Substitutions in a minibinder against ribosomal protein S15

The surface covered by this 65-residue minibinder was a largely helical face of 30S ribosomal protein S15 from the Bacillus cereus group, where aliphatic and aromatic side chains lay among arginines, lysines and glutamines. All structures and effects on binding came from a prediction model's assessment of the interface, and none was measured.

Target sequence: MGFRNRILPHHEQEANQLLHLLNYSVKKQVLSLQVKNREEYMKWLAKGIVARKQLLDLFKSKKEYDSFIKIRKDMKTNSLFKTEE

Starting binder: MSKAEKIIRKLKKIYSALYNHNGEDVRRHGEKIWRAYEERSDDPEFVELLEEFLSSIPIDIFKID

The predicted pose of the binder on its target:
Amino acid sequence: MGFRNRILPHHEQEANQLLHLLNYSVKKQVLSLQVKNREEYMKWLAKGIVARKQLLDLFKSKKEYDSFIKIRKDMKTNSLFKTEE
Amino acid sequence: MSKAEKIIRKLKKIYSALYNHNGEDVRRHGEKIWRAYEERSDDPEFVELLEEFLSSIPIDIFKID
């Protein structure tokens, strides 16, 4: 639920794909441990690390955008009051 | 705290460090996790805690601000 609030709208499809990959990689790691397949375990560990890092980079893009918008608002120093639509 | 819980806590620290490392460090740290599993795979408490930890990784991403 809070996942979408941390993603820029044009990144949403990529973020969903990365989250699914991260979840899948964890399932594959657990299965690989259970069957004692070291090569498969190491492969999915690496894939999961990359997917998580890429997803965190998308979160960072959202935070940077929000910070930029806040800085622009503060620079204008024009906050007479908030008008609700 | 059980011996299994202490080992899992150490493995969690290794996993956290992986995001700050190059590919060689990923392989080396992954091997530490694998060896810990090989040595303790007959301990049901250790196996349950390790699988729980691995399964929590996608959820933990929501805890980062």

Each trial was compared with the reference, meaning the best design up to that point, initially the starting binder.

Trial 1. L50F replaced a leucine in the binder's third helix that only grazed target Leu33. The variant was predicted to bind better than the reference and took its place. Phe50 packed against Leu33, and binder Tyr15 gained hydrogen bonds to target Gln29 and Tyr41. The larger ring probably filled space that leucine had left open.

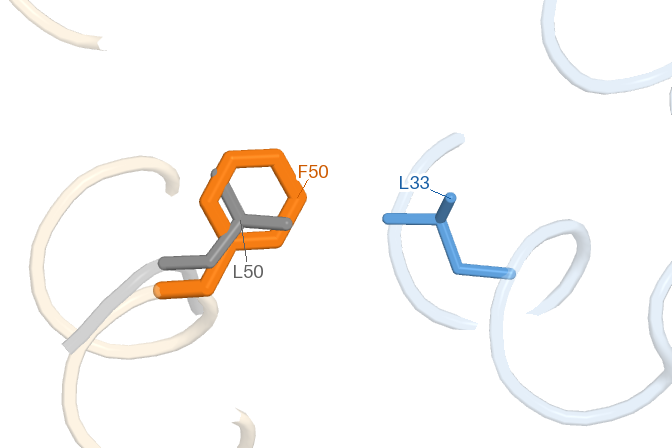
L50F beside target Leu33, with the old side chain in gray, the new one in orange and the target's residues in blue. In every panel, a dashed line is a polar contact in that particular model; the discussion ignores those that don't recur across predictions.

Trial 2. I64L changed a residue in the binder's C-terminal loop that rested on target Leu56. The model indicated essentially unaltered binding, and Ile64 stayed. Leucine only brushed target Arg52 and Leu56, suggesting that close side-chain packing here mattered little.

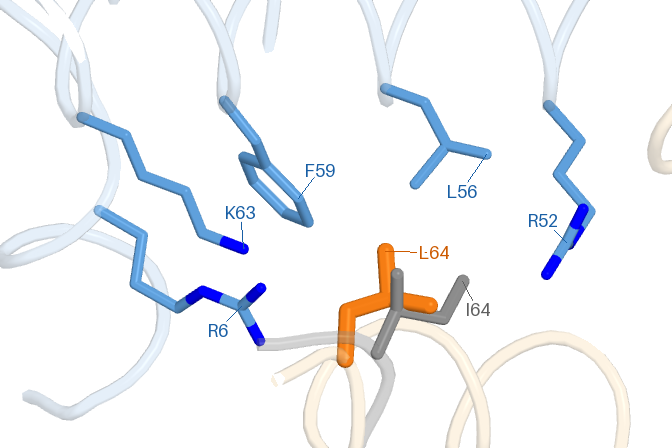
I64L with target Arg6, Arg52, Leu56, Phe59 and Lys63.

Trial 3. F50E put a carboxylate in place of the binder ring lying against target Leu33. Introduced into the reference, it produced a large loss in predicted binding. The model could not place the binder with confidence, so no new contacts could be read. Burying a charge beside leucine would plausibly be costly.

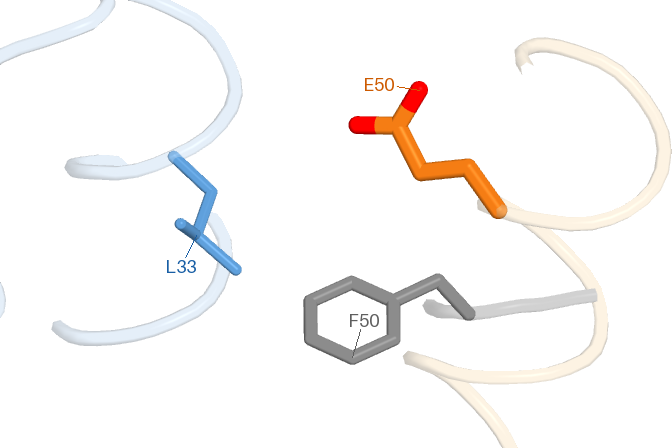
F50E beside target Leu33.

Trial 4. F50I exchanged the same ring on target Leu33 for a branched aliphatic side chain. In the prediction, this variant performed worse than the reference. Ile50 made no consistent target contact, and binder Tyr15 lost its hydrogen bonds, although binder Glu51 gained packing on target Gln34. With both leucine and isoleucine trailing phenylalanine, the position seemed to need reach as well as hydrophobicity.

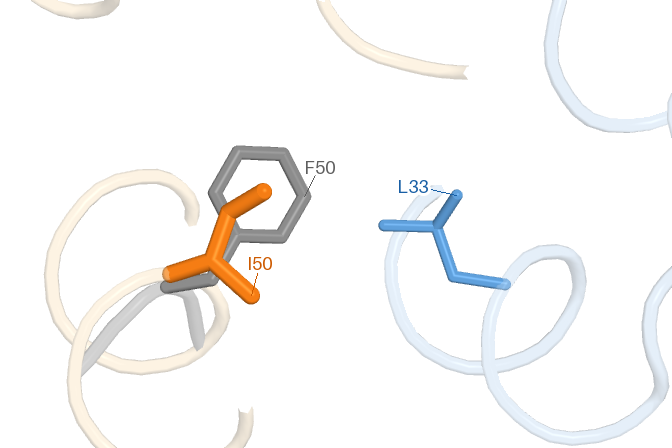
F50I beside target Leu33.

Trial 5. P58L replaced a third-helix proline nestled against target Leu22, Asn23 and Val26. The model reported impaired binding. Leu58 still touched Leu22 and Val26 but no longer Asn23, and binder Tyr19 came off target Ile49. The compact proline ring may have fitted this patch better than a longer side chain could.

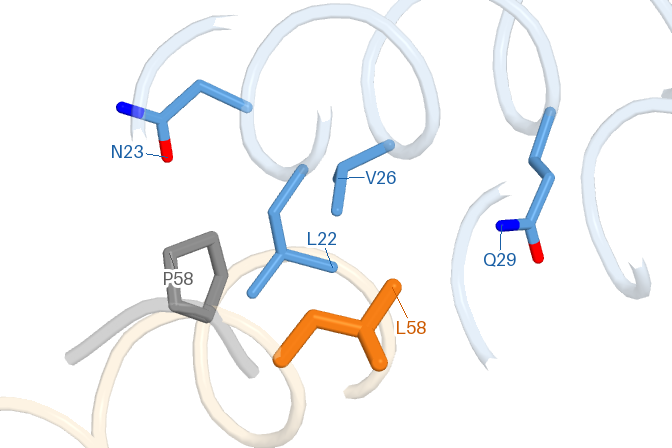
P58L with target Leu22, Asn23, Val26 and Gln29.

Trial 6. Y19E made an acid of a first-helix tyrosine that lay on target Ile49 and Arg52. The substitution lowered predicted binding. Glu19 formed a salt bridge with Arg52 but gave up Ile49. Binder Tyr15 also lost its hydrogen bonds and binder Leu18 left target Leu45, while binder Phe62 gained target Leu19. The ion pair apparently could not repay the disturbed contacts along the first helix.

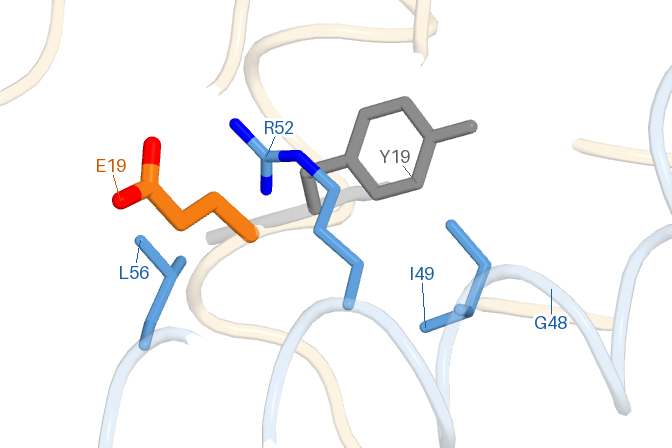
Y19E with target Gly48, Ile49, Arg52 and Leu56.

Trial 7. W34F shrank a second-helix aromatic that contacted target Leu33, Lys36, Asn37, Arg38 and Tyr41. The variant outperformed the reference in predicted binding and was carried forward with L50F. Phe34 touched the same residues, and farther away binder Phe62 picked up target Leu19. The smaller ring may have sat more comfortably, but the local contacts did not explain the gain.

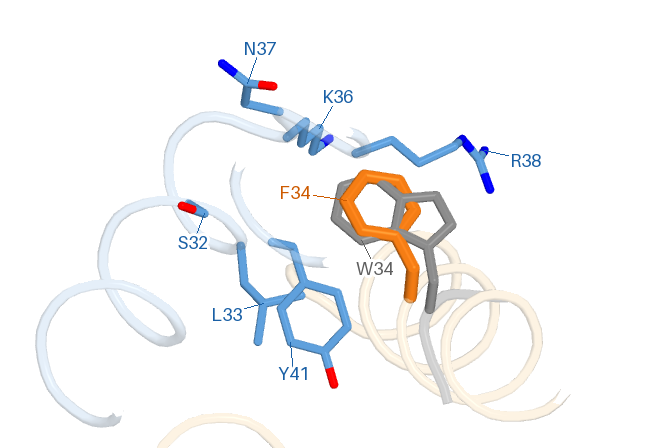
W34F with target Leu33, Lys36, Asn37, Arg38 and Tyr41.

Trial 8. S55L enlarged a third-helix serine that scarcely reached target Val26. The model returned improved binding, and the substitution joined L50F/W34F in the reference. The new leucine settled on target Val30, and binder Phe62 added a contact with target Phe59. The likely benefit was better nonpolar cover for Val30, alongside binder Leu54.

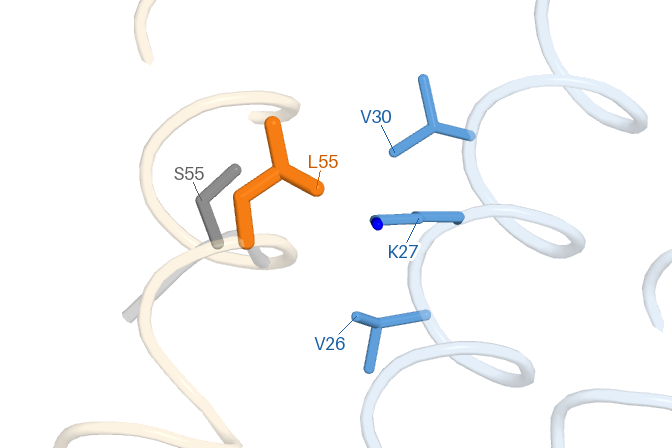
S55L with target Val26, Lys27 and Val30.

Trial 9. I61V shortened a third-helix isoleucine packed against target Arg52, Leu55 and Leu56. Placed in the reference, it made no appreciable difference to predicted binding and was not kept. Valine retained only Leu56, so the extra reach of isoleucine appeared dispensable.

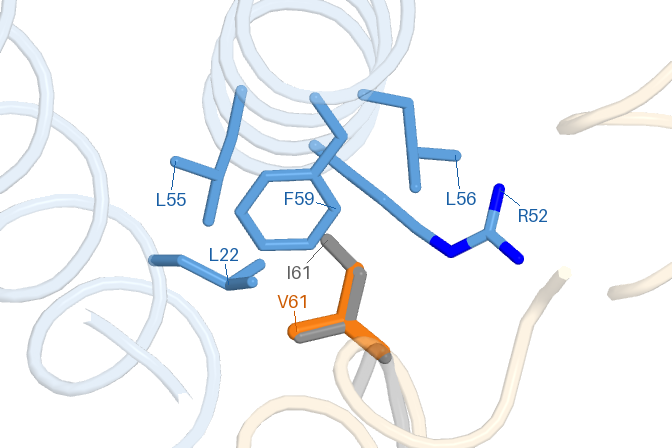
I61V with target Leu22, Arg52, Leu55, Leu56 and Phe59.

Trial 10. E31L removed the charge from a second-helix residue leaning on target Met42. Against the target, the variant was predicted to fare worse than the reference. Leu31 contacted target Arg38 and Met42, and binder Ile61 gained target Phe59, but binder Ile33 lost target Tyr41. An acid probably suited the neighborhood of Arg38 better, even though Glu31 made no salt bridge in the reference.

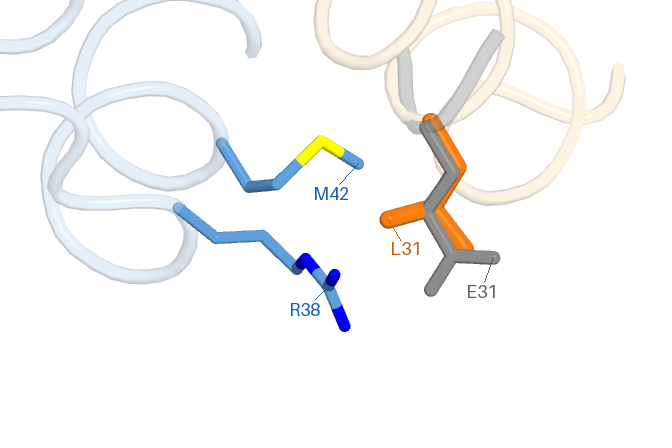
E31L with target Arg38 and Met42.

Trial 11. L54T put a smaller, more polar residue where the third helix met target Val30. Modelled binding was severely impaired. Thr54 still touched Val30, but contacts shifted widely. Binder Tyr15 lost its hydrogen bond to target Gln29, and binder Ile61 and Phe62 left target Arg52 and Leu19, respectively. New hydrogen bonds from binder Asn20 and the Tyr19 backbone to Arg52 did not compensate. Leucine's bulk may have helped seat the whole binder.

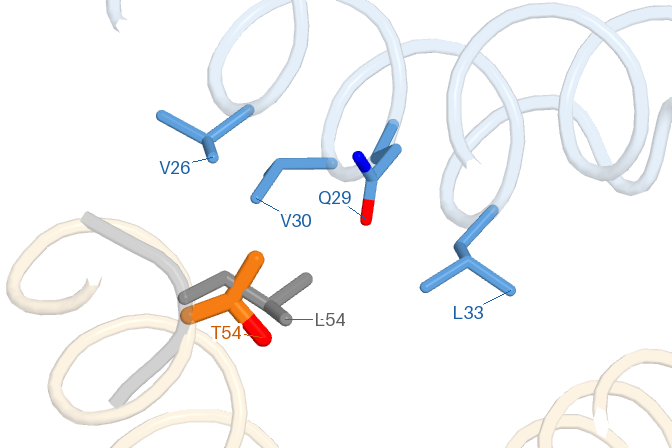
L54T with target Val26, Gln29, Val30 and Leu33.

Trial 12. F34E swapped an acid for the binder ring lodged among target Leu33, Lys36, Asn37, Arg38 and Tyr41. It caused a large drop in predicted binding. Glu34 kept Leu33 and Tyr41 and formed a salt bridge with Arg38, but lost the loop residues Lys36 and Asn37. Binder Phe62 also left target Leu19 and Phe59. This site seemed to need a broad nonpolar face more than a complementary charge.

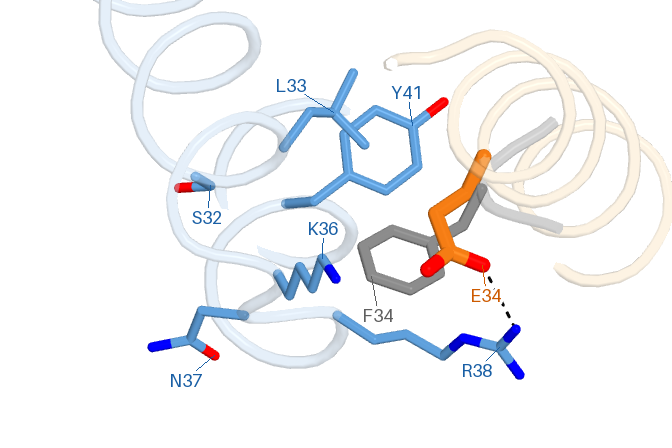
F34E with target Leu33, Lys36, Asn37, Arg38 and Tyr41.

Trial 13. Y15L replaced the first-helix tyrosine that hydrogen-bonded to target Gln29 and Tyr41 and rested on target Leu45. The variant was computed to bind far worse than the reference. Leu15 only skimmed Tyr41 and Leu45, and binder Leu18 and Ile33 lost their packing on the target. Binder Tyr19 took over contacts with Gln29 and Leu45 without rescuing the design. Both the ring and hydroxyl of Tyr15 probably contributed, though this substitution could not separate them.

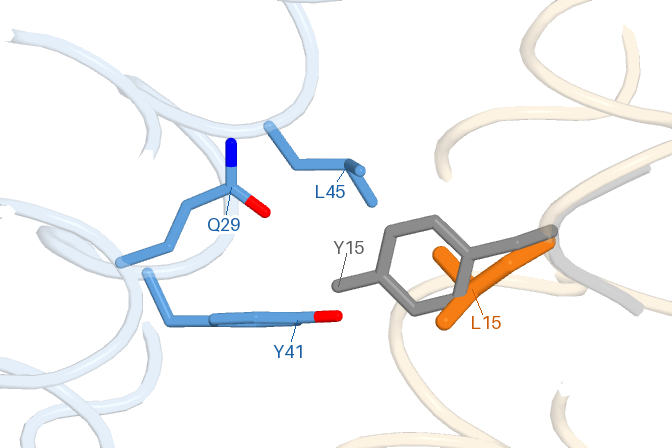
Y15L with target Gln29, Tyr41 and Leu45.

Trial 14. Y19F took the hydroxyl off the binder ring lying on target Ile49 and Arg52. The model showed about the same binding, so Tyr19 remained. Phe19 kept both partners, suggesting that the hydroxyl added little. Elsewhere, binder Val26 reached target Ala46 and binder Ser41 hydrogen-bonded to target Lys36, while binder Ile33 left target Tyr41.

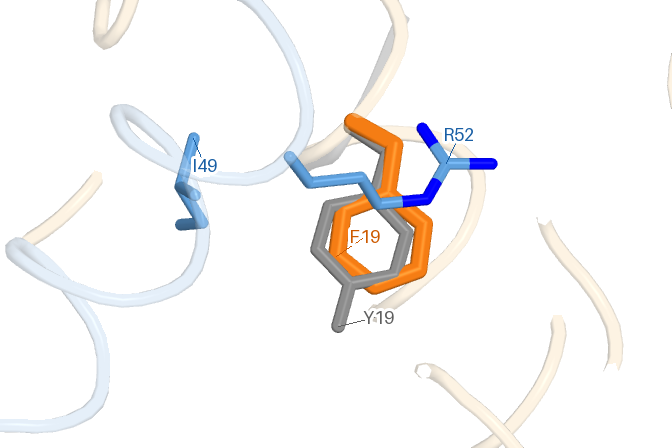
Y19F with target Ile49 and Arg52.

Trial 15. F34W enlarged the binder ring contacting target Leu33, Lys36, Asn37, Arg38 and Tyr41, now with S55L present. In this reference, it brought a loss in predicted binding. Trp34 kept those neighbors, while binder Glu31 traded target Met42 for a salt bridge with Arg38. The result agreed with trial 7 and again suggested that the smaller ring fitted better.

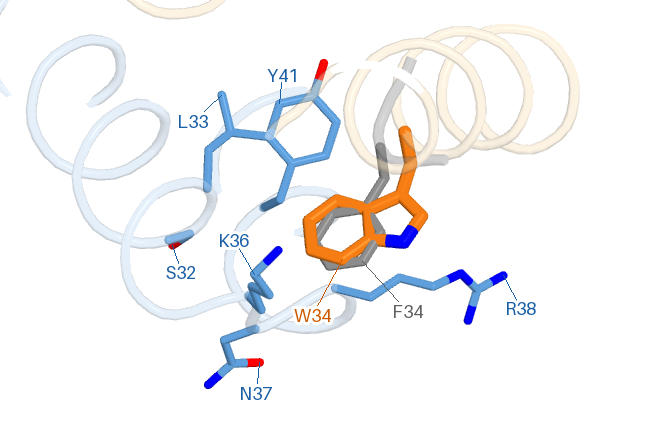
F34W with target Leu33, Lys36, Asn37, Arg38 and Tyr41.

Trial 16. Y37V replaced a second-helix tyrosine lying against target Leu33. The variant fell below the reference in computed binding. Val37 still touched Leu33, binder Glu31 paired with target Arg38, and binder Ile61 reached target Phe59, so the contacts did not account for the loss. Valine's smaller surface or poorer helix propensity may have been responsible.

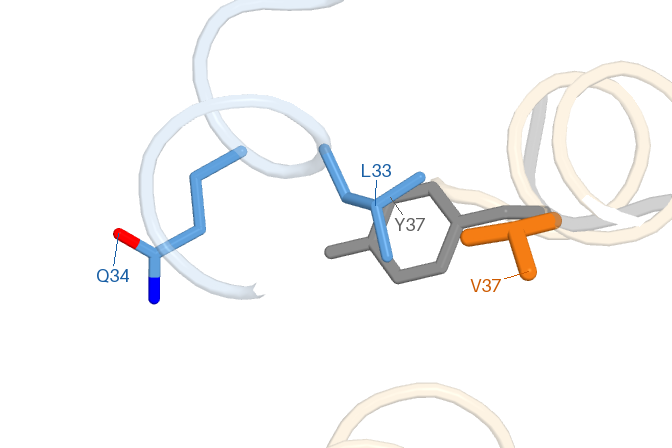
Y37V with target Leu33 and Gln34.

Trial 17. Y19P put proline at the first-helix position that touched target Ile49 and Arg52. The prediction was for roughly unchanged binding, and the reference stood. Pro19 contacted target Ile49 and Lys53. Binder Tyr15 and Ile33 lost their interactions with target Tyr41, perhaps offset by new contacts to target Leu22, Lys27 and Lys36. Tyrosine, phenylalanine and proline all reached Ile49 whereas glutamate had not, suggesting that nonpolar contact mattered more here than aromaticity.

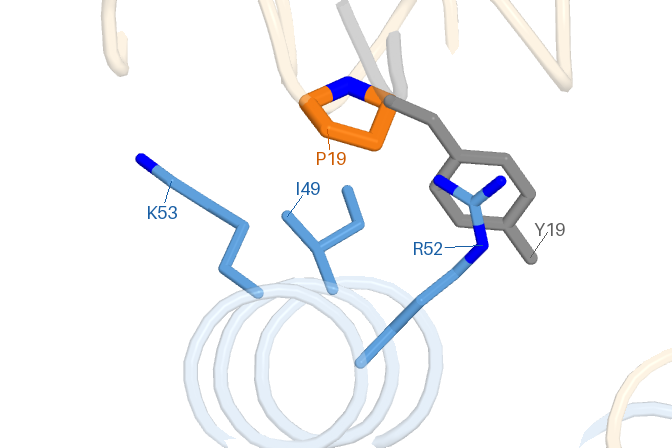
Y19P with target Ile49, Arg52 and Lys53.

Trial 18. V26G removed the side chain of the binder's own Val26, which sat in the second helix against target Leu45 and Ile49. Introduced into the reference, it weakened predicted binding. Glycine held no steady contact, binder Ile33 left target Tyr41, and binder Ile57 left target Val26. Lost packing and a more flexible helix were both plausible causes.

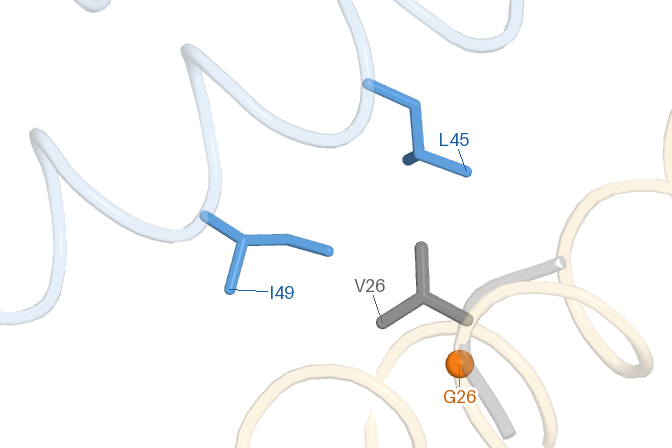
V26G with target Leu45 and Ile49.

The best design overall was L50F/W34F/S55L, reached in trial 8. It was predicted to bind far better than the starting binder, with a confidently modelled interface.

Final binder: MSKAEKIIRKLKKIYSALYNHNGEDVRRHGEKIFRAYEERSDDPEFVELFEEFLLSIPIDIFKID

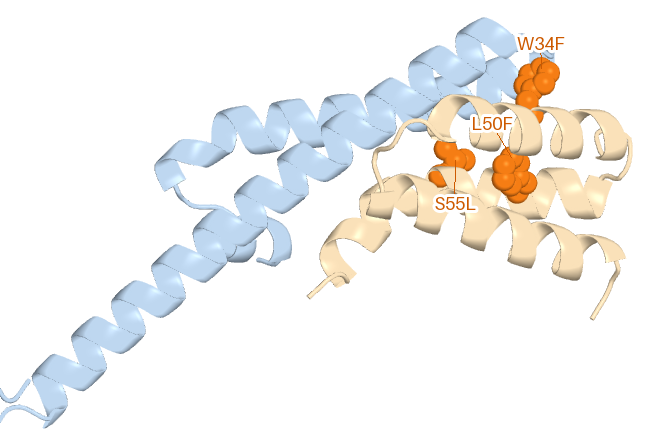
The final complex, with the target in pale blue, the binder in pale orange and the side chains that differ from the start as orange spheres.

Overall, the predictions favored well-fitted nonpolar cover of target Val30, Leu33, Leu45 and Ile49. Around Leu33, that meant phenylalanine at binder positions 34 and 50 and tyrosine at 37, and over Val30 it meant leucine at 54 and 55. Near Leu45 and Ile49, they favored binder Val26, a side chain offering nonpolar contact at 19, and especially binder Tyr15, with its hydrogen bonds to target Gln29 and Tyr41. Binder Glu31 and Pro58 were each preferred to leucine, while positions 61 and 64 tolerated conservative aliphatic changes. By these predictions, the things to avoid were acids at binder positions 19, 34 and 50, even where a salt bridge formed, the bulkier tryptophan at 34, and smaller side chains at 15, 26, 37, 50 and 54.